Q: What is the starting design, and how does it sit? The target is cypemycin cysteine dehydrogenase (decarboxylating) from Streptomyces sp.

Target: MNVEKFEGAELHVHVTGSISAALVPWWIHWLREFQPELVVNVSVTPAASRFLAVRALRHLANGKVWVDSWDDPDVPPEVNSGKSGASECFLVFPATLDTVMRLAQGRADSPALMMLQLTDAPLVIADTFPGSNEIVENNVQTLKLRPNVEFAPRVNGVRASNRQTAEVGFNLPGALAAANRMRKEGRSGE

Starting minibinder: SKVEVLDVMGEAIQDMQKQLEKGQKKGYNNKLKDVKKQIKEAQEFVKERFEEYFKEMDEMGLGDDPDLKKRKKNIKEKLKMREDLFDDKDLNN

Modelled complex:
């Protein structure tokens, strides 16, 4: 696999509730083997915990792991400042339609949403929803007005129900490459 | 330790297959081809790490340890793929 390493020292992965969340423990394991010194923090929505065992993430990640609920004592208070340790980028991996709509609307009613609304670091969205209507697309475009937000490069897949090619953003190597580019553009353009 | 990480990943691969089966029953078809490919990739990656680790243990003279033999057997079972879940038809279209 010819993939680019993330050029920062620390990142945060926010996991939301789609079937792709079941693959996240594998991707965290892969990332930790690929970059052993990279600090990986993870947050998991309650919905996502139905697709994966949070205990696996606590074993595999070397940063903080917490459930996205104000009731979880492991939620670090720094989320209120848009921070997760020294994370230099934030990934929503996977990002559900609900999460993207909530981000676009400025919601901050969970610890992770508070953190993601407030961060100035690169925020890469790995969306997993197919096509959309005009309302969804308008919200996606609104979210893209944030200068630190990009969607991960999509990869090709095939919809079994209609045999059409569908592109999906659940692409960790692509999301990391995007984060690297965003960090470089911020340094040179500013 | 490495053997504990391999055990956790074996369990995760089992869970991925359970979620694939649930998704097939619910008709979440627009994501299943990519999910199948990623499960296969994950299993191949973990299987390679499994084989490397236990080869190293054999070379170090540790392959006869009863606890290690039990862990090897359990992890190998967790790495089994349910072939009925992986129809290659969607991968060829």
């Amino acid at each position: 696999m010819n993939v680019e390493k993330f050029e920062g020292a620390e990142l945060h992965v926010h996991v939301t509730g789609s079937i792709s969340a079941a693959l996240v423990p594998w991707w965290i394991h892969w990332l930790r083997e690929f970059q052993p010194e990279l600090v990986v923090n993870v947050s998991v929505t309650p919905a996502a915990s139905r697709f994966l065992a949070v205990r696996a993430l606590r074993h595999l990640a070397n940063g903080k792991v917490w459930v996205d609920s104000w009731d979880d004592p492991d939620v670090p208070p720094e989320v209120n400042s848009g921070k997760s340790g020294a994370s230099e980028c934030f990934l929503v991996f996977p990002a559900t339609l609900d999460t993207v709509m909530r981000l676009a609307q400025g919601r901050a009613d969970s610890p992770a949403l508070m953190m993601l609304q407030l961060t100035d670091a690169p925020l890469v969205i790995a969306d997993t929803f197919p096509g959309s209507n005009e309302i969804v697309e308008n919200n996606v475009q609104t979210l893209k007005l944030r200068p630190n937000v990009e969607f991960a490069p999509r990869v090709n897949g095939v919809r079994a129900s209609n045999r059409q090619t569908a592109e999906v953003g659940f692409n960790l190597p692509g999301a990391l490459a995007a984060a690297n580019r965003m960090r470089k553009e911020g340094r040179s353009g500013e | 330790s490495k053997v504990e990480v391999l055990d956790v990943m074996g369990e995760a691969i089992q869970d991925m297959q359970k979620q694939l089966e649930k998704g097939q029953k619910k008709g979440y078809n627009n994501k299943l081809k990519d999910v199948k490919k990623q499960i296969k990739e994950a299993q191949e990656f973990v299987k390679e790490r499994f084989e490397e680790y236990f080869k190293e243990m054999d070379e170090m003279g540790l392959g006869d340890d009863p606890d290690l033999k039990k862990r090897k057997k359990n992890i190998k079972e967790k790495l089994k793929m349910r072939e009925d879940l992986f129809d290659d038809k969607d991968l060829n279209n």

A: On binder helix 1, V5, V8 and M9 rest against target H29, A56 and W26 respectively, while E11 forms a salt bridge with target R55. Binder F45, on helix 2, also meets target W26. All structures and binding changes here are computed, not measured.

Q: With that as the template, what does D34S/V35F do?

A: On helix 2, D34 has no lasting contact and V35 grazes target I19. Predicted affinity holds level. The binder shifts, with S34 free and F35 just brushing target F51, so the larger ring seems to add little.

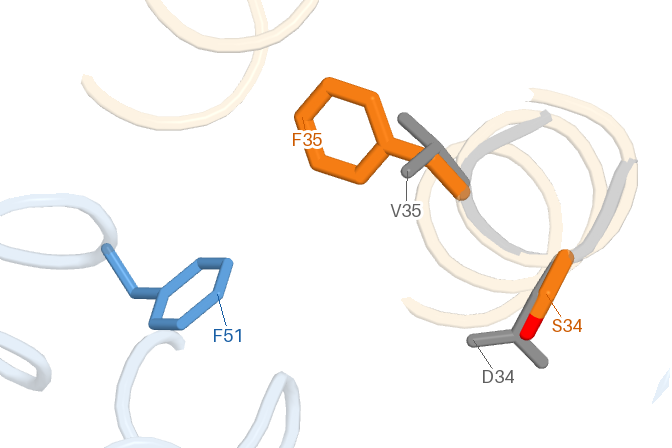
V35F/D34S near target F51, with the old binder overlaid on the new pose, old side chains gray, new ones orange and target residues blue. The close-ups each come from a single predicted structure, whose polar contacts are dashed; only those that persist from model to model count as bonds in the text.

Q: And Q19H/K31V?

A: Neither Q19 on helix 1 nor K31 on helix 2 has a steady partner. Predicted affinity is about the same. In a shifted pose, H19 meets target A22 and F51, and V31 meets target A166. Binder M9 leaves target W26, perhaps cancelling those gains.

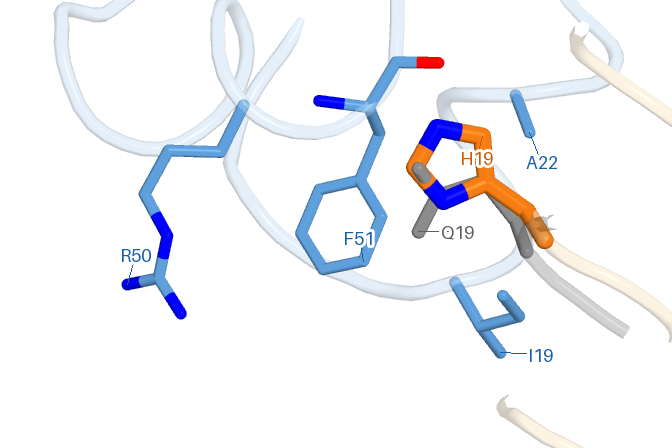
Q19H with target I19, A22, R50 and F51.

Q: What about Q38E/A42L?

A: Both helix 2 residues lack stable contacts here. Predicted affinity falls sharply. No reliable pose emerges, so contacts cannot show whether charge or bulk is responsible.

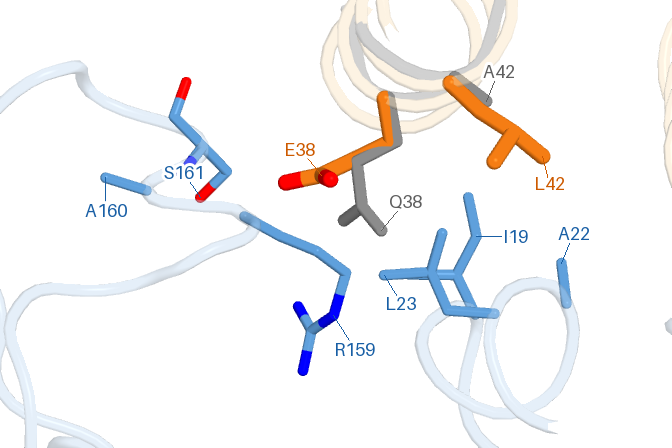
Q38E/A42L in overlaid poses, with target I19, A22, L23 and R159.

Q: How does V5N/D90M fare?

A: V5 touches target H29, while D90, in a loop, has no partner. Predicted affinity falls a long way, and the pose is uncertain. Losing valine's packing may matter, though the swaps cannot be separated.

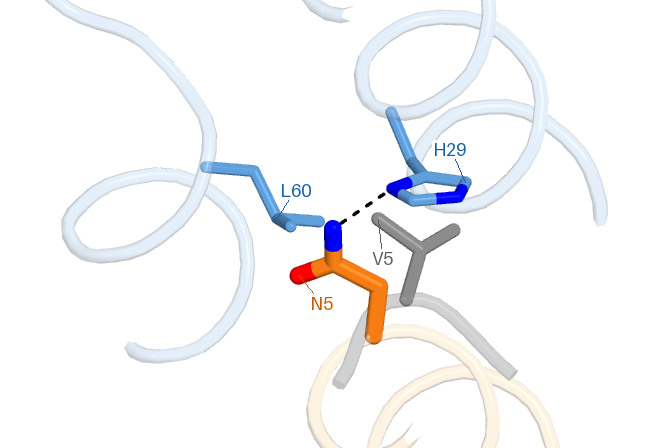
V5N in overlaid poses, with target H29 and L60.

Q: And N29M/F45Y?

A: On helix 2, N29 is free and F45 lies against target W26. This design brings a large fall in predicted affinity, with no dependable pose. Tyrosine's hydroxyl might be costly to bury, but N29M could contribute.

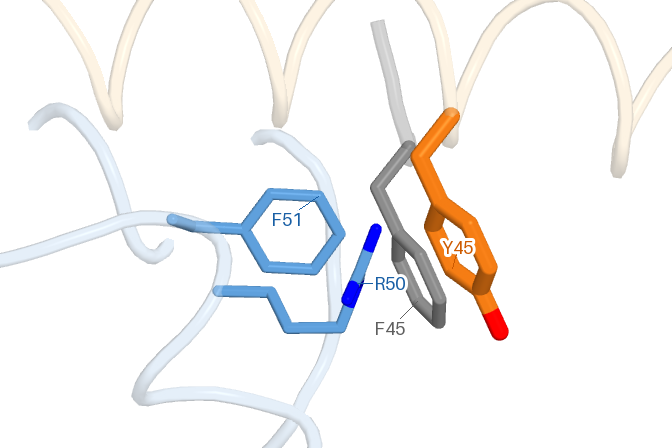
F45Y in overlaid poses, with target R50 and F51.

Q: What follows from V8N/K33W?

A: V8 contacts target A56, and K33 on helix 2 is unengaged. Predicted affinity falls steeply, leaving the placement unclear. Possibly a polar amide suits that nonpolar contact poorly, or tryptophan interferes.

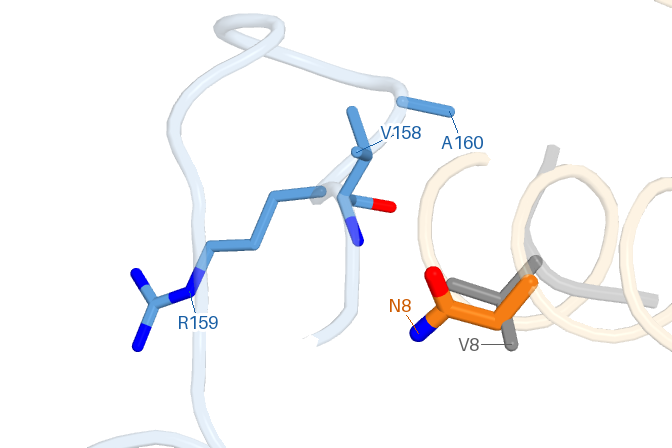
V8N in overlaid poses, with target V158, R159 and A160.

Q: What about N30G/K31E?

A: Neither helix 2 residue holds the target steadily. Predicted affinity rises greatly, and this becomes the template. The binder shifts, G30 skims target V158, and E31 hydrogen-bonds to target S18 and S20 while resting on I19. Binder R49 also pairs with target E33. Serine hydroxyls suit a carboxylate, which plausibly helps, as may glycine's flexibility.

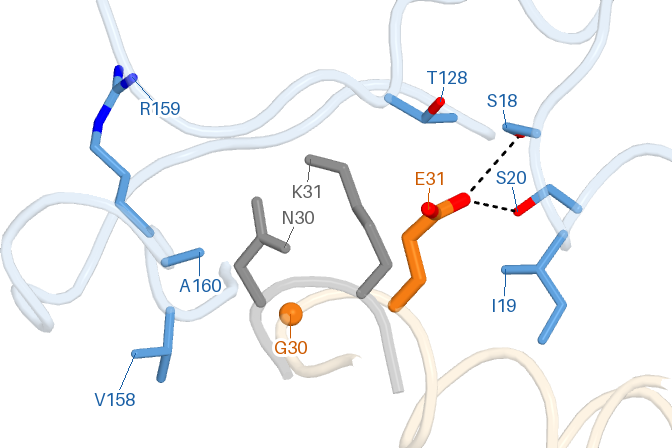
K31E/N30G with target S18, I19, S20 and V158.

Q: And F45I/R49K?

A: On helix 2, F45 now spans target W26, H29, W30 and E33, and R49 bridges to that same glutamate. Predicted affinity barely moves. K49 keeps the salt bridge and I45 retains only target W26, apparently enough here.

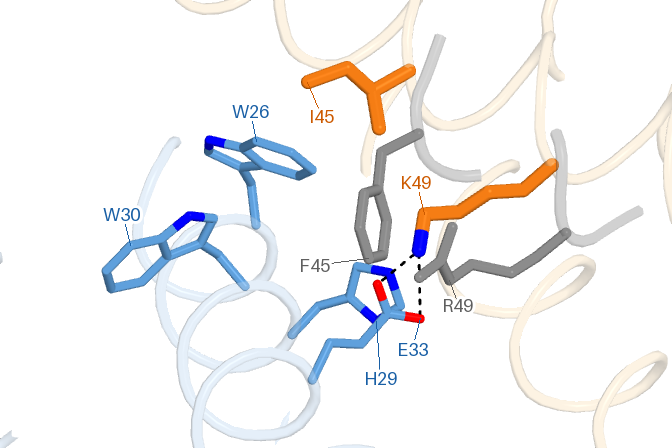
F45I/R49K with target W26, H29, W30 and E33.

Q: What does V3L/K22L do?

A: Both are helix 1 positions without target partners. Predicted affinity stays about level, probably because neither leucine engages the target either.

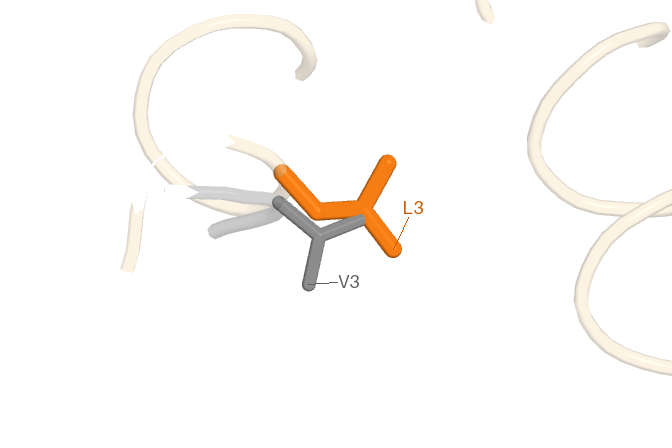
V3L, with no target residue near enough to draw.

Q: How about G30M/A42I?

A: G30 skims target V158, and A42 now sits against target W26. Predicted affinity falls. M30 reaches target F129, P130 and R159, and I42 still meets target W26, but binder E11 loses its salt bridge and binder F45 leaves target H29. Added bulk may disturb neighbouring contacts.

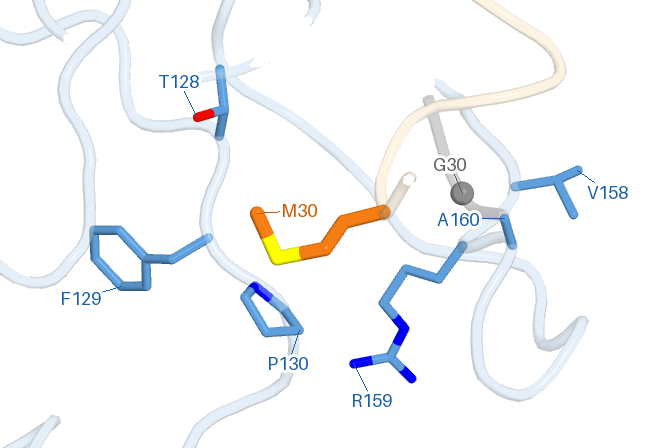
G30M with target F129, P130, V158 and R159.

Q: And Q38E/F45I?

A: Q38 now lies on target L23 and hydrogen-bonds to W27, while F45 covers the patch around target W26. Predicted affinity falls heavily, with no trustworthy pose. Since F45I is tolerated alongside R49K, Q38E is the likelier cause.

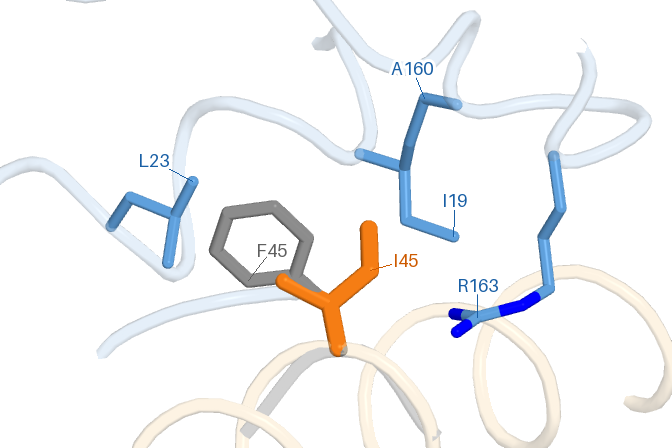
F45I in overlaid poses, with target I19, L23, A160 and R163.

Q: What happens with Q19F/N29K?

A: Q19 touches target A22 and F51 and hydrogen-bonds to the backbone of target R50; N29 grazes target A160. The result is a fall in predicted affinity. F19 contacts target I19, R50 and F51 without that bond, and K29 nears the positive target R163. Either the lost bond or repulsion could explain it.

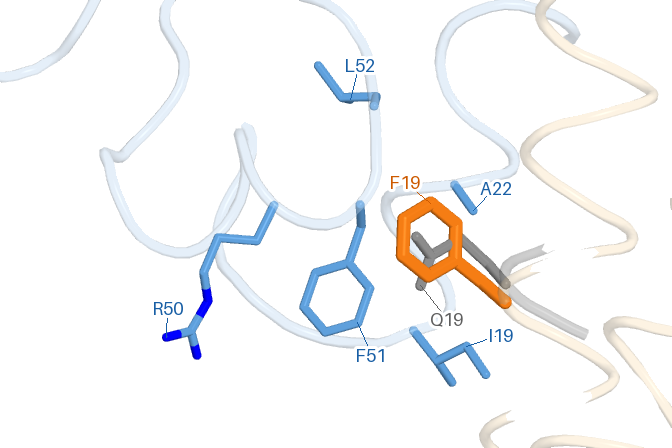
Q19F with target I19, A22, R50 and F51.

Q: And E31K/A42L?

A: E31 bonds to target S18 and S20, and A42 meets target W26. Predicted affinity falls sharply. The binder sits differently, with K31 unengaged and L42 against target A22 and L23. Losing the serine bonds probably hurts, and leucine may crowd alanine's place.

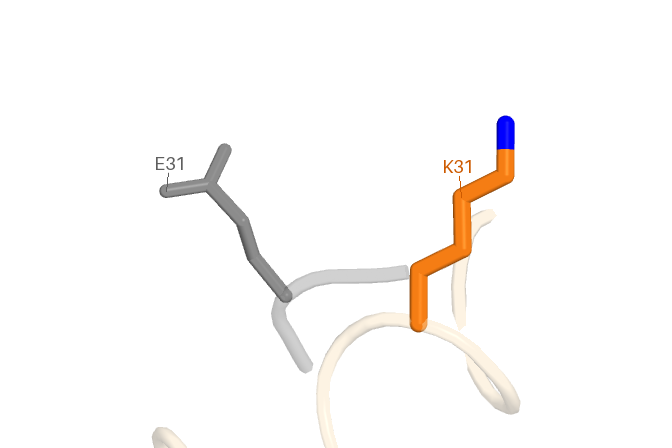
E31K in overlaid poses, with no target residue near enough to draw.

Q: How does V5T/I39V fare?

A: V5 now only brushes target H29 and L60, as I39 on helix 2 does target L23. Predicted affinity rises, making this the template. T5 hydrogen-bonds to target H59, while V39 remains marginal. Threonine adds a hydroxyl while keeping valine's branched shape, which may distinguish it from asparagine, though I39V could share the credit.

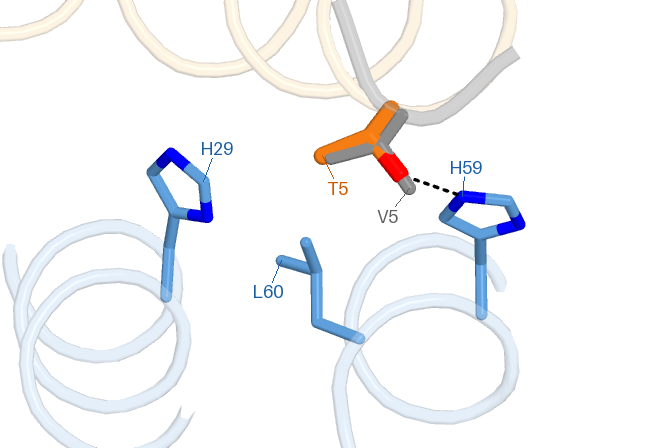
V5T with target H29, H59 and L60.

Q: What about Q38E/E77S?

A: Q38 contacts target L23, W27 and F170, while E77 on helix 3 is free. There is a large fall in predicted affinity. E38 keeps target L23 and the W27 bond but loses F170, and helix 1 sheds contacts as the pose shifts. A charge probably sits poorly in these largely nonpolar surroundings.

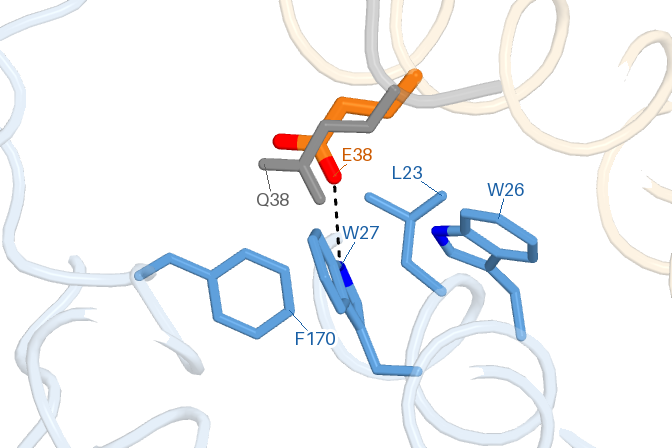
Q38E with target L23, W26, W27 and F170.

Q: And D15N/N29K?

A: D15 on helix 1 lightly touches target A53, and N29 has no steady partner. Predicted affinity rises, so the template takes both swaps. N15 hydrogen-bonds to the backbone of target F51, while K29 stays free. Asparagine can donate a hydrogen bond where aspartate cannot, making D15N the likelier contributor.

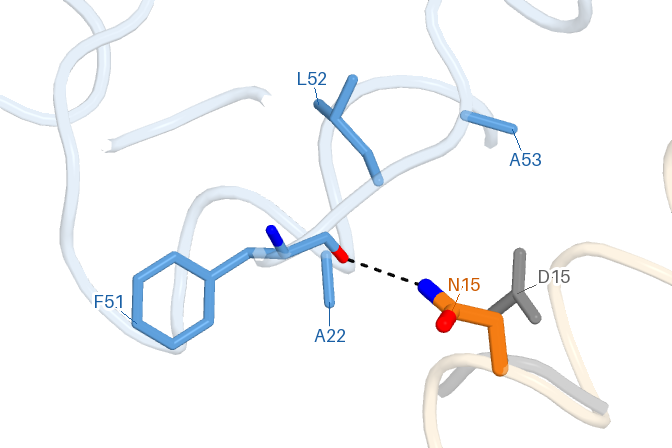
D15N with target A22, F51, L52 and A53.

Q: What does M9H/V35M do?

A: M9 nestles among target P25, W26, H29 and L60, and V35 against target I19, S20 and L23. Predicted affinity falls steeply. H9 bonds to target H29 but loses P25 and L60, M35 loses target S20, and binder F45 leaves target W26. Histidine may fill the site less well than flexible methionine, though neither swap is isolated.

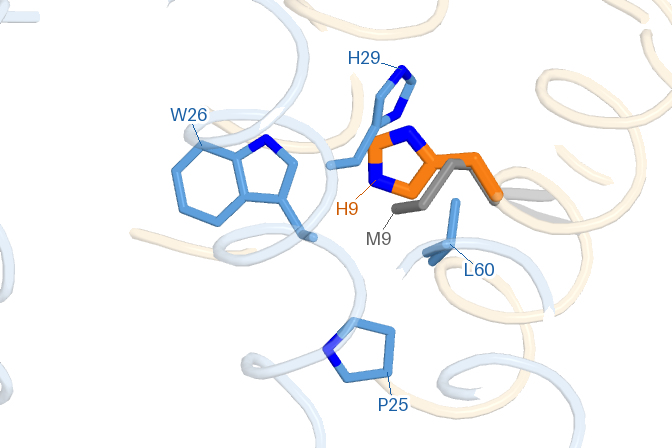
M9H with target P25, W26, H29 and L60.

Q: Which design ranks highest overall?

A: The one carrying V5T/D15N/N29K/N30G/K31E/I39V, with predicted affinity far above the start and a confidently modelled interface.

Its sequence: SKVETLDVMGEAIQNMQKQLEKGQKKGYKGELKDVKKQVKEAQEFVKERFEEYFKEMDEMGLGDDPDLKKRKKNIKEKLKMREDLFDDKDLNN

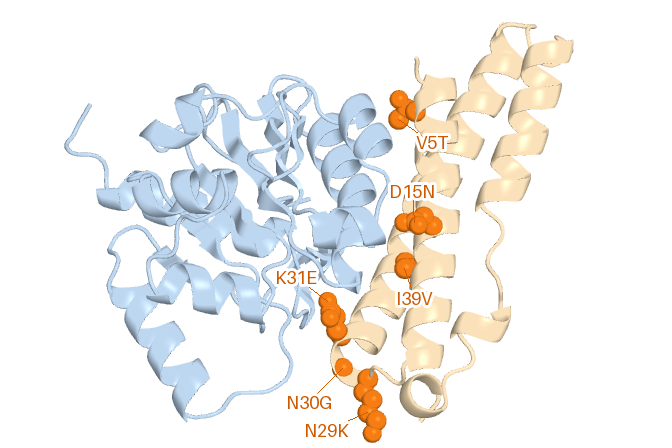
The final complex, with the target pale blue, the binder pale orange and side chains differing from the start as orange spheres.

Q: What does this target want from a binder?

A: The predictions favor a nonpolar face across two helices: binder V8 and M9 around target L60, M16 and V35 by target L23, and a small A42 with F45 at target W26. Isoleucine appears tolerable at binder position 45.

Around that face, they favor matched polar groups: binder E31 at target S18 and S20, T5 at target H59, N15 at the backbone of target F51, and neutral Q38 at target W27. Binder Q19 lies against target F51, while binder E44 and R49 form salt bridges with target R159 and E33 respectively.

They disfavor designs with glutamate at binder position 38 or extra bulk at 42 and, on thinner evidence, lysine at 31, asparagine at 5 or 8, histidine at 9, phenylalanine at 19 or tyrosine at 45. Because the swaps come in pairs, each single-position preference remains an inference.